# Fitting a nanobody to a YdhG-like protein

The target, a YdhG-like domain-containing protein from Gammaproteobacteria, posed a mixed chemical problem. Its helices presented leucine and methionine beside charged side chains, and its C-terminal loop exposed backbone. A binder had to cover the hydrophobic groups without stranding the polar ones. All structures and outcomes here were computed, not measured.

Target sequence: MQSDIENKFDAYPADARQRLYEIRRLIFEMADELKLGVITEELKWGEASYCSKIGSPIRLDWKEKHPNQVSLFVHCQTQLMETYKELYADRLAFVGKREIQLPLSAPMPLTELRSCIAMALQYHQLKHLPLLGA

Starting nanobody: QVQLVESGGGLVQPGGSLRLSCAASGFDFSRYGMNWYRQVPGQGLEWVTSITHGGNPHYADSVKGRFTVSRDNPKSTVSLQMNSLKPEDTGVYYCMAVVYSPGLTFHWGQGTQVTVSS

Predicted structure:
């Protein structure tokens, strides 16, 4: 039986769907490498949401309005986006306080994305540090 | 391999000063923030100060105005100038770095003892 998230992603165009599953796989790989235990995967407000016990949620989606990209979202009231911008403004594209834009035409920026995911998944261990230790 | 080595601890009278140093190696020092923590007797580990990669310092309320953190990127060192020391500043002081690439790892020094006693 497919989950609600699988049903949602499988309805998207093939290239967006493939990229979203690649990022999902990366989130679970990072959680395993960092020994963070179970990742809660659920649909929240129409977006796929991923969270560890000690982290802040990561959300993934594709929007028809912007068909040539997928997005990774973080909680706007955390230090996450501020830190990402400080580290990766010349490497990643950002919108507002919660969105990383990931163009489908570009290779996935694995080095930067792994760090961003790790910070979100361990957010509560880092949140007392300015720029999450950057 | 990342290494952090603290030095400069010692015994000092209340009102005195000490300067701690942390020598860092094994990563691109200039790209990362550096942090000082302390283990106070009878208490847990306490954040004291941080300095970002860009040199912007941040302090716990208990040390503001008395402690100054600085970094020397060419020498890969972070320093903590501690003035107007109080008995409650007594503890083991640790240098810490969070290194991003890839993933995220925490690195701690061995600690240096600071004792403030008359």
């Amino acid at each position: 039986m497919q989950s609600d998230i699988e049903n949602k992603f499988d309805a998207y165009p093939a290239d967006a769907r493939q990229r979203l599953y690649e990022i999902r796989r990366l989130i679970f790989e990072m959680a395993d490498e960092l020994k963070l235990g179970v990742i809660t995967e659920e649909l929240k407000w129409g977006e796929a949401s991923y969270c560890s016990k000690i982290g802040s949620p990561i959300r993934l989606d594709w929007k028809e309005k912007h068909p040539n990209q997928v997005s990774l979202f973080v909680h706007c009231q955390t230090q996450l986006m501020e830190t990402y911008k400080e580290l990766y403004a010349d490497r990643l594209a950002f919108v507002g306080k919660r969105e990383i834009q990931l163009p489908l035409s570009a290779p996935m920026p694995l080095t930067e994305l792994r760090s961003c995911i790790a910070m979100a998944l361990q957010y509560h261990q880092l949140k007392h540090l300015p720029l999450l230790g950057a | 391999q990342v290494q952090l080595v603290e030095s400069g601890g010692g015994l000092v009278q209340p009102g005195g000063s000490l300067r701690l140093s942390c020598a860092a190696s094994g990563f691109d020092f200039s790209r990362y923030g550096m942090n000082w923590y302390r283990q106070v007797p009878g208490q847990g580990l306490e954040w004291v100060t941080s300095i970002t990669h860009g040199g912007n310092p941040h302090y716990a309320d208990s040390v503001k105005g008395r402690f100054t953190v600085s970094r020397d990127n060419p020498k890969s060192t972070v320093s903590l100038q501690m003035n107007s020391l109080k008995p409650e500043d007594t503890g083991v002081y640790y240098c810490m770095a969070v290194v991003y690439s890839p993933g995220l790892t925490f690195h701690w020094g061995q600690g240096t003892q600071v004792t403030v006693s008359s």

Numbering is sequential along each chain, and all mutations are in the nanobody.

## Design 1: T52→H

The binder's T52, in CDR2, rested against target P130 and L131. Here T52→H was predicted to keep binding steady, and it was not kept. H52 hydrogen-bonded to target E86, but binder G33 and H53 lost their backbone bonds to target A134, probably offsetting the gain.

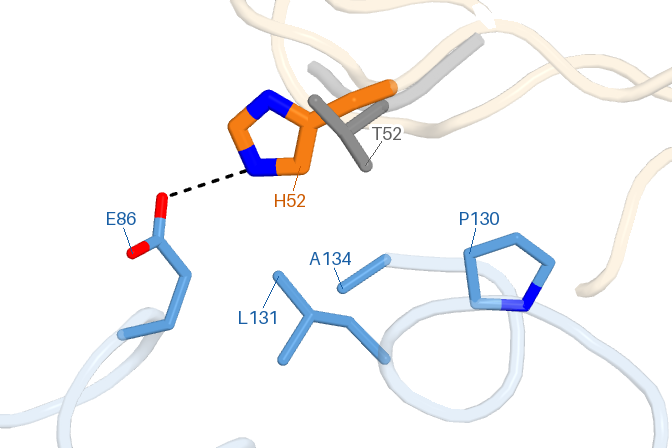
T52→H near target E86, P130, L131 and A134, with the old side chain gray, the new one orange and target residues blue. Throughout, dashed lines are the polar contacts of just the one model drawn; a bond that most other predictions lack is treated as absent in the text.

## Design 2: T52→A + Y100→Q

Besides T52, this changed CDR3's Y100, which lay against target L87, M119 and A134 and hydrogen-bonded to the L132 backbone. Predicted affinity went sharply down, and the pair was dropped. No reliable binding position emerged. Both mutations removed nonpolar surface, a plausible cause.

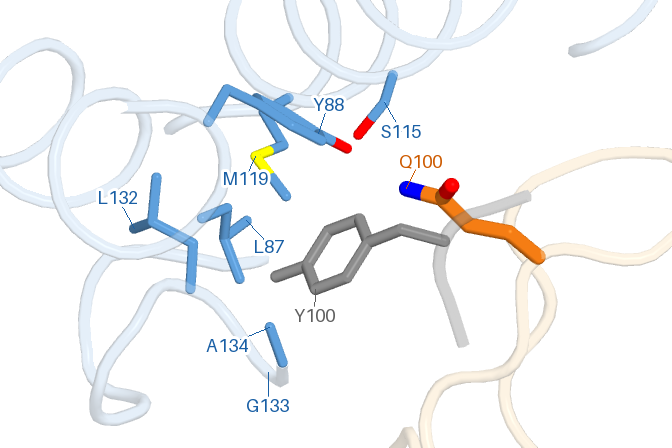
Y100→Q near target L87, M119, L132 and A134.

## Design 3: Y100→F + S101→Y

Y100 bridged the target's helices and tail, while its neighbor S101 only grazed target T111 and S115. The predicted effect on affinity was beneficial, making this the best design so far. F100 lost the hydrogen bond but kept its packing and added target G133. Y101 met target T111, and binder P102's backbone bonded to target R114. Broader CDR3 contact may explain the gain.

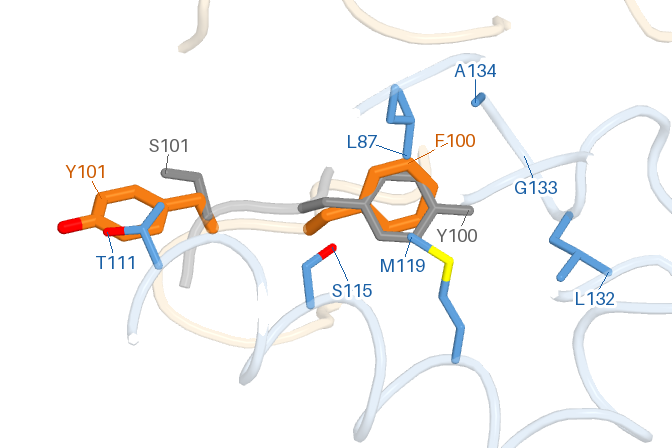
Y100→F + S101→Y near target L87, T111, S115 and M119.

## Design 4: S50→L + T52→V + F100→Y

In CDR2, S50 touched target P130, and T52 touched P130 and L131. F100 lay against target L87, M119, G133 and A134. Here the trio raised predicted binding and was carried forward.

The nanobody shifted position. L50 reached target L131 and A134, V52 reached E86 and L87, and binder N56 replaced H53 in bonding to E86. Y100 packed against target M119 and L126, hydrogen-bonding to the L132 and A134 backbone and, through its own backbone, to Q122. The hydrophobic CDR2 residues probably suited this arrangement, though no mutation can be credited alone.

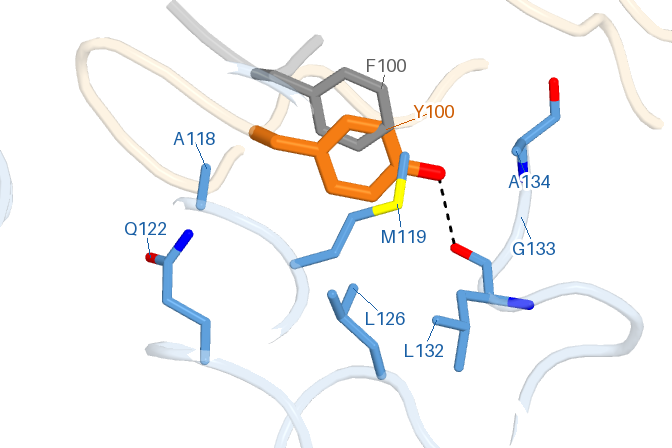
F100→Y near target M119, Q122, L126, L132 and A134, with the old binder overlaid on the new pose.

## Design 5: Y32→G + Y101→L

CDR1's Y32 skimmed target A134. Y101 now covered target M30, E33, L34 and R114, hydrogen-bonding to E33. Predicted affinity stayed flat, so neither mutation was kept. G32 remained peripheral, while L101 exchanged target E33 for A118, suggesting that hydrophobic coverage could substitute for the hydrogen bond.

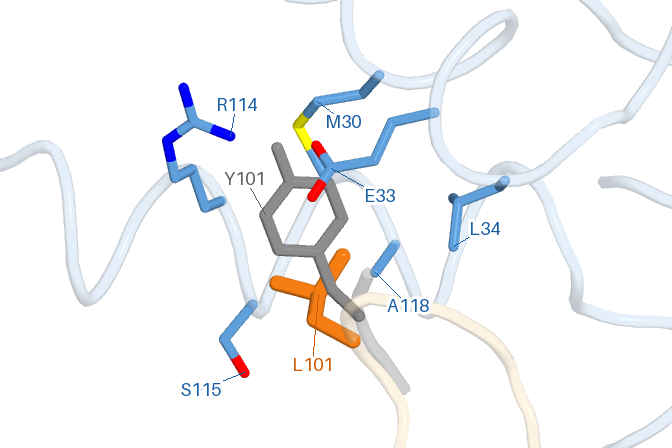
Y101→L near target M30, E33, L34, R114 and A118.

## Design 6: V52→M + N56→H + Y101→N

V52 touched target E86 and L87, N56 bonded to E86, and Y101 covered the patch around target M30. The expected effect on affinity was severely detrimental, and the design was discarded. It had no dependable placement. Asparagine may have been too small and polar for that patch, but any of the three could have contributed.

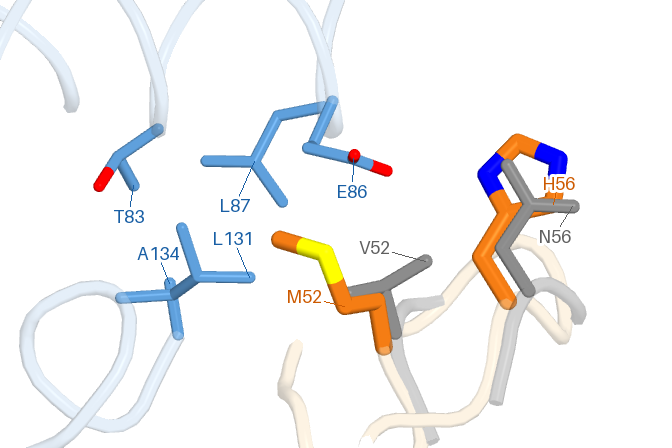
V52→M + N56→H near target E86, L87, L131 and A134.

## Design 7: V52→M + G103→L

V52 sat against target E86 and L87, and CDR3's G103 brushed target L34. Here the pair raised predicted binding and became the best design so far. M52 kept valine's partners and extended to target L131 and A134, while L103 met target K35. Methionine's flexible chain plausibly filled space between helix and tail. Its presence here suggests it did not sink design 6 alone.

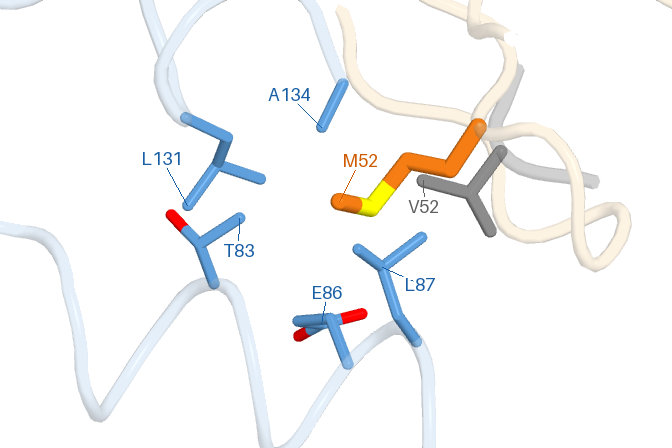
V52→M near target E86, L87, L131 and A134.

## Design 8: Y32→L

The binder's Y32 had only a glancing contact with target A134. Predicted affinity went up, and the mutation was kept. L32 made no lasting target contact. Elsewhere, binder N35 regained a bond to the target's G133 backbone, while G33 lost one to A134, and packing changed in both directions. These exchanges do not clearly explain the gain.

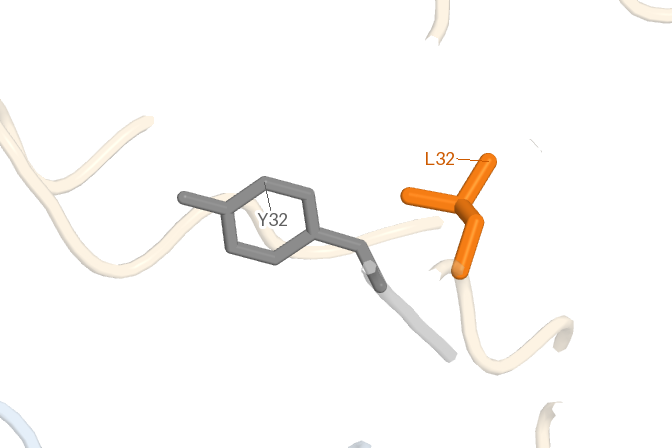
Y32→L, with no target residue close enough to be drawn.

## Design 9: L50→S + F106→M

L50 rested against target L131 and A134, and CDR3's F106 against L126. The predicted effect on affinity was strongly detrimental, so both were dropped. The nanobody moved: S50 touched target P130, M106 touched Q125 and L126, and binder Y37 bonded to target H128. This partly recalled the starting arrangement, suggesting that a longer side chain at 50 supported the newer one.

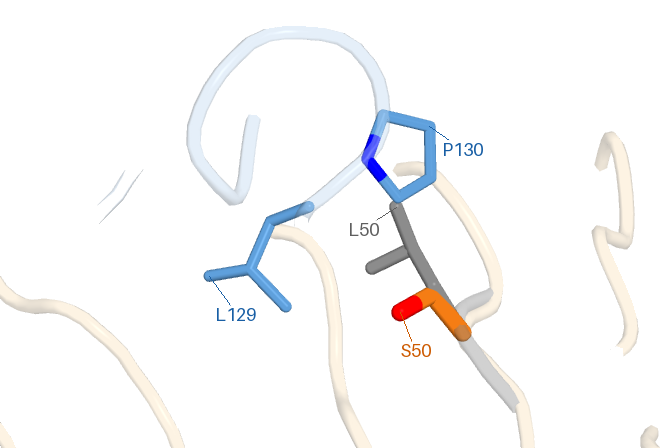
L50→S near target L129 and P130, with the old binder overlaid on the new pose.

## Design 10: N56→Q + Y100→F

N56 bonded to target E86. Y100 lay against target M119, L126 and A134 and bonded to the backbone of L132, G133 and A134. Here predicted binding held steady, and the best design so far stayed unchanged. Q56 bonded to E86's backbone. F100 lost the tail hydrogen bonds but retained its packing and its backbone bond to target Q122, so the hydroxyl appeared dispensable.

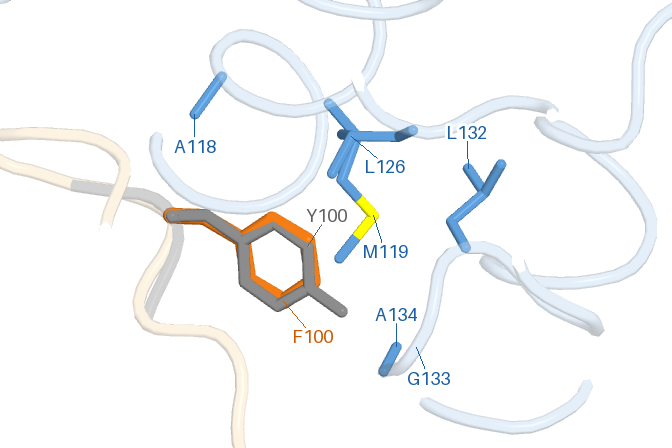
Y100→F near target M119, L126, L132, G133 and A134.

## Design 11: H58→R + P102→L

CDR2's H58 bonded to target E86 and touched L131, while P102 grazed target E33 and L34. Predicted affinity fell steeply, and the pair was rejected. R58 formed a salt bridge with E86, but binder N56 lost its bond there and Y101 lost target M30. Arginine may have disturbed the network around E86, or removing proline may have loosened CDR3.

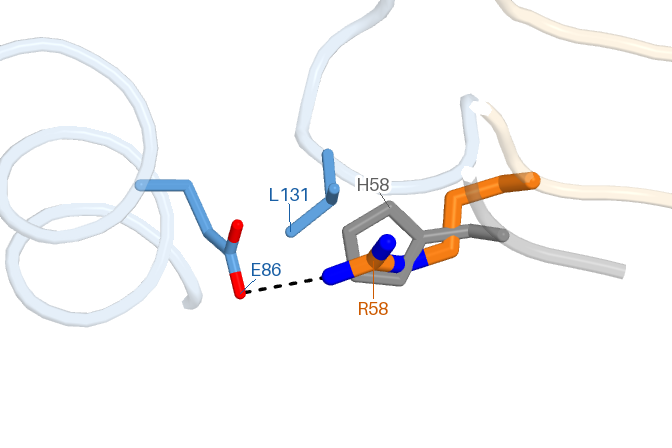
H58→R near target E86 and L131.

## Design 12: L50→W + L104→S

L50 contacted target L131 and A134, and CDR3's L104 lay along target Q122, Q125 and L126. The expected effect on affinity was a large loss, and neither mutation was kept. The nanobody could not be placed with confidence. Tryptophan may have crowded the target's tail, and serine may have left its helix uncovered.

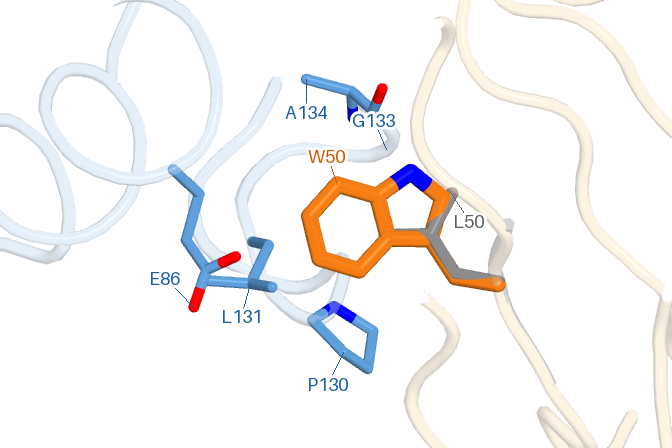
L50→W near target P130, L131, G133 and A134, with the variant overlaid on the earlier pose.

## Design 13: R31→N + Y100→W

CDR1's R31 skimmed target T111, and Y100 linked target M119 and L126 to the tail. Here the pair greatly lowered predicted binding and was dropped. N31 had no stable contact. W100 kept tyrosine's packing but lost two tail hydrogen bonds, which F100 had managed without. Binder H58 lost its bond to target E86, and F106 left target L126, so the larger ring may have displaced other contacts.

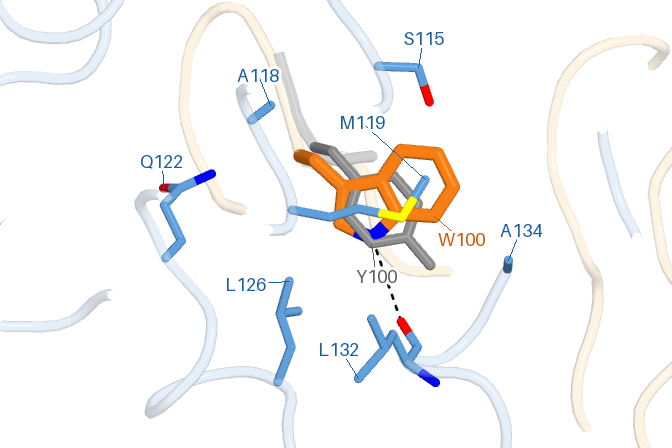
Y100→W near target M119, Q122, L126, L132 and A134.

## Design 14: M52→H + V98→A + Y100→D

M52 spanned target E86, L87, L131 and A134, CDR3's V98 brushed target L126, L129 and G133, and Y100 lay against M119 and L126. Predicted affinity dropped sharply, and the trio was discarded. No trustworthy complex was obtained. Burying aspartate's charge among hydrophobic residues would probably be costly, though the other mutations also removed nonpolar surface.

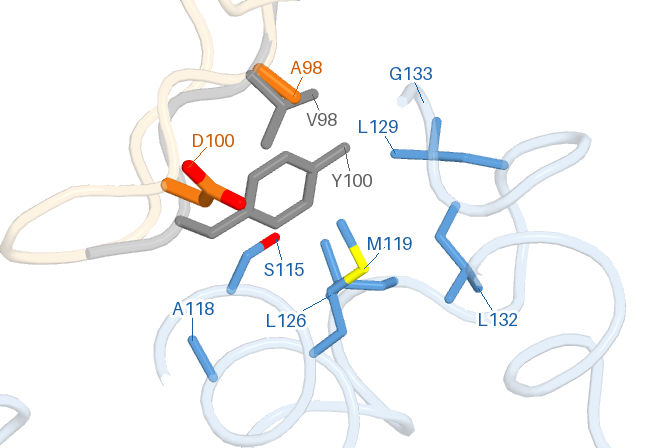
Y100→D + V98→A near target M119, L126, L129 and L132, with the variant overlaid on the earlier pose.

## Design 15: Y100→L + F106→Y

Both binder rings touched target L126, and Y100 also reached M119 and the tail. The predicted effect on affinity was heavily detrimental, so the best design so far stood. L100 packed against target A118, M119 and L126 but lost the tail. Y106 left L126 for target H128 and L129, hydrogen-bonding to H128 and the Q125 backbone. The new bonds apparently could not repay the lost contacts.

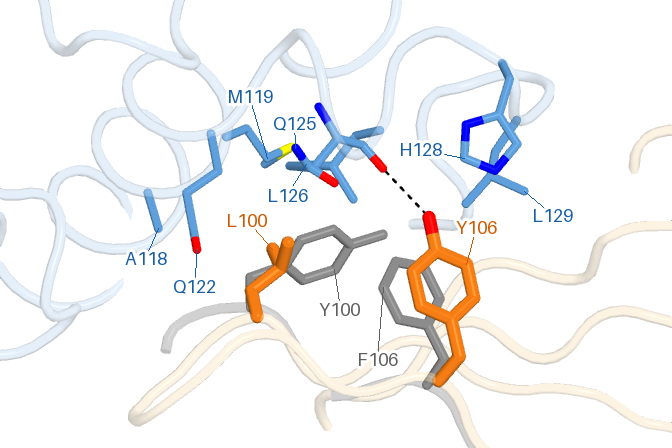
Y100→L + F106→Y near target M119, Q125, L126, H128 and L129.

## Design 16: L50→K + Y100→I

L50 and Y100 both touched target A134, with L50 also on L131 and Y100 on M119 and L126. Here binding was predicted to hold steady, and the pair was not adopted. K50 lay along target P130 and L131 and bonded to the A134 backbone, its long hydrocarbon stem probably standing in for leucine. I100 kept tyrosine's packing partners and added target A118, suggesting that a ring was not essential.

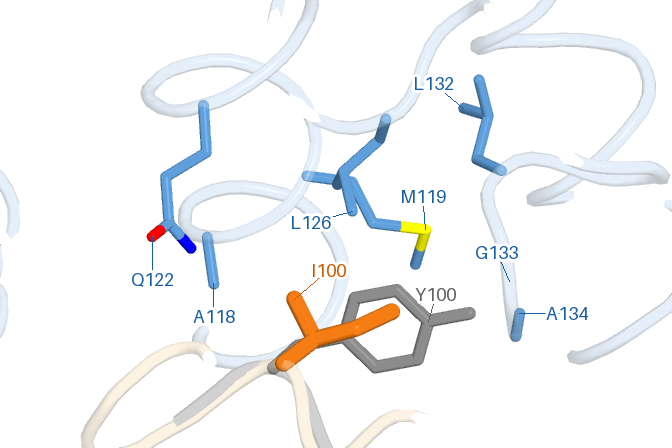
Y100→I near target A118, M119, Q122, L126 and A134.

## Design 17: L50→S + M52→T + Y101→S

L50 and M52 shared target L131 and A134, M52 also reached E86 and L87, and Y101 covered the patch around target M30. Predicted affinity went far down, and these reversions to the starting residues were rejected. The nanobody shifted, returning S50 and T52 to target P130, while S101 only grazed T111 and S115. The larger side chains had probably held the newer arrangement together.

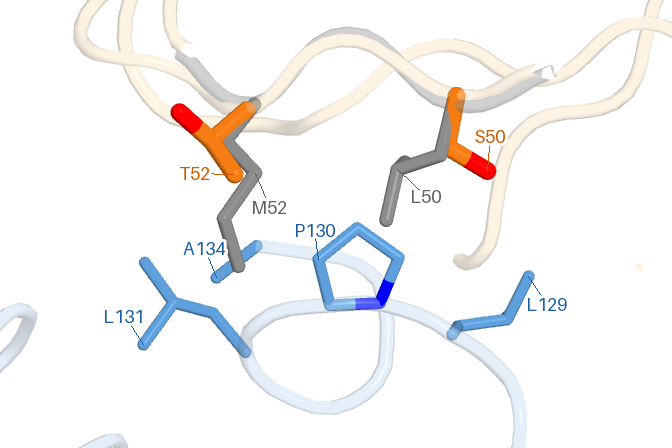
M52→T + L50→S near target L129, P130, L131 and A134, with the old binder overlaid on the new pose.

## The resulting nanobody

Design 8 was the best overall, carrying Y32→L + S50→L + T52→M + S101→Y + G103→L. Its interface was modelled with confidence, and its predicted binding far exceeded that of the starting nanobody.

Final sequence: QVQLVESGGGLVQPGGSLRLSCAASGFDFSRLGMNWYRQVPGQGLEWVTLIMHGGNPHYADSVKGRFTVSRDNPKSTVSLQMNSLKPEDTGVYYCMAVVYYPLLTFHWGQGTQVTVSS

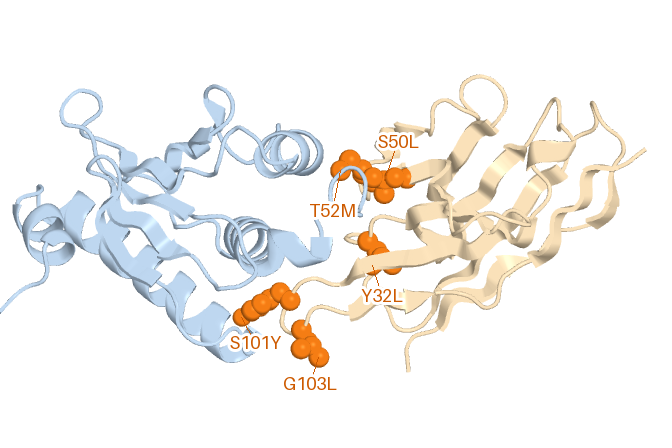
The final complex, with the target pale blue, the binder pale orange and side chains that differ from the start as orange spheres.

## What this target wants

The predictions favored hydrophobic coverage of the target's tail and adjoining helices. In CDR2, that meant leucine at 50 against target L131 and A134, with lysine tolerated, and methionine at 52 reaching across to L87. Neutral hydrogen-bonding residues at binder 56 and 58 suited target E86.

In CDR3, the predictions favored tyrosine at 100 against target M119 and L126, with phenylalanine or isoleucine tolerated. Position 101 suited tyrosine or leucine over target M30 and L34, while binder L104 and F106 covered target L126. Leucine at binder 32 helped for unclear reasons.

The predictions argued against serine or tryptophan at 50, small polar residues at 101 and 104, and glutamine, aspartate or tryptophan at 100. Leucine at 100, replacements for F106 and arginine at 58 also appeared in large losses. Each came with other mutations, so these warnings are tentative. Overall, the predictions favored preserving packing over trading it for a new hydrogen bond or salt bridge.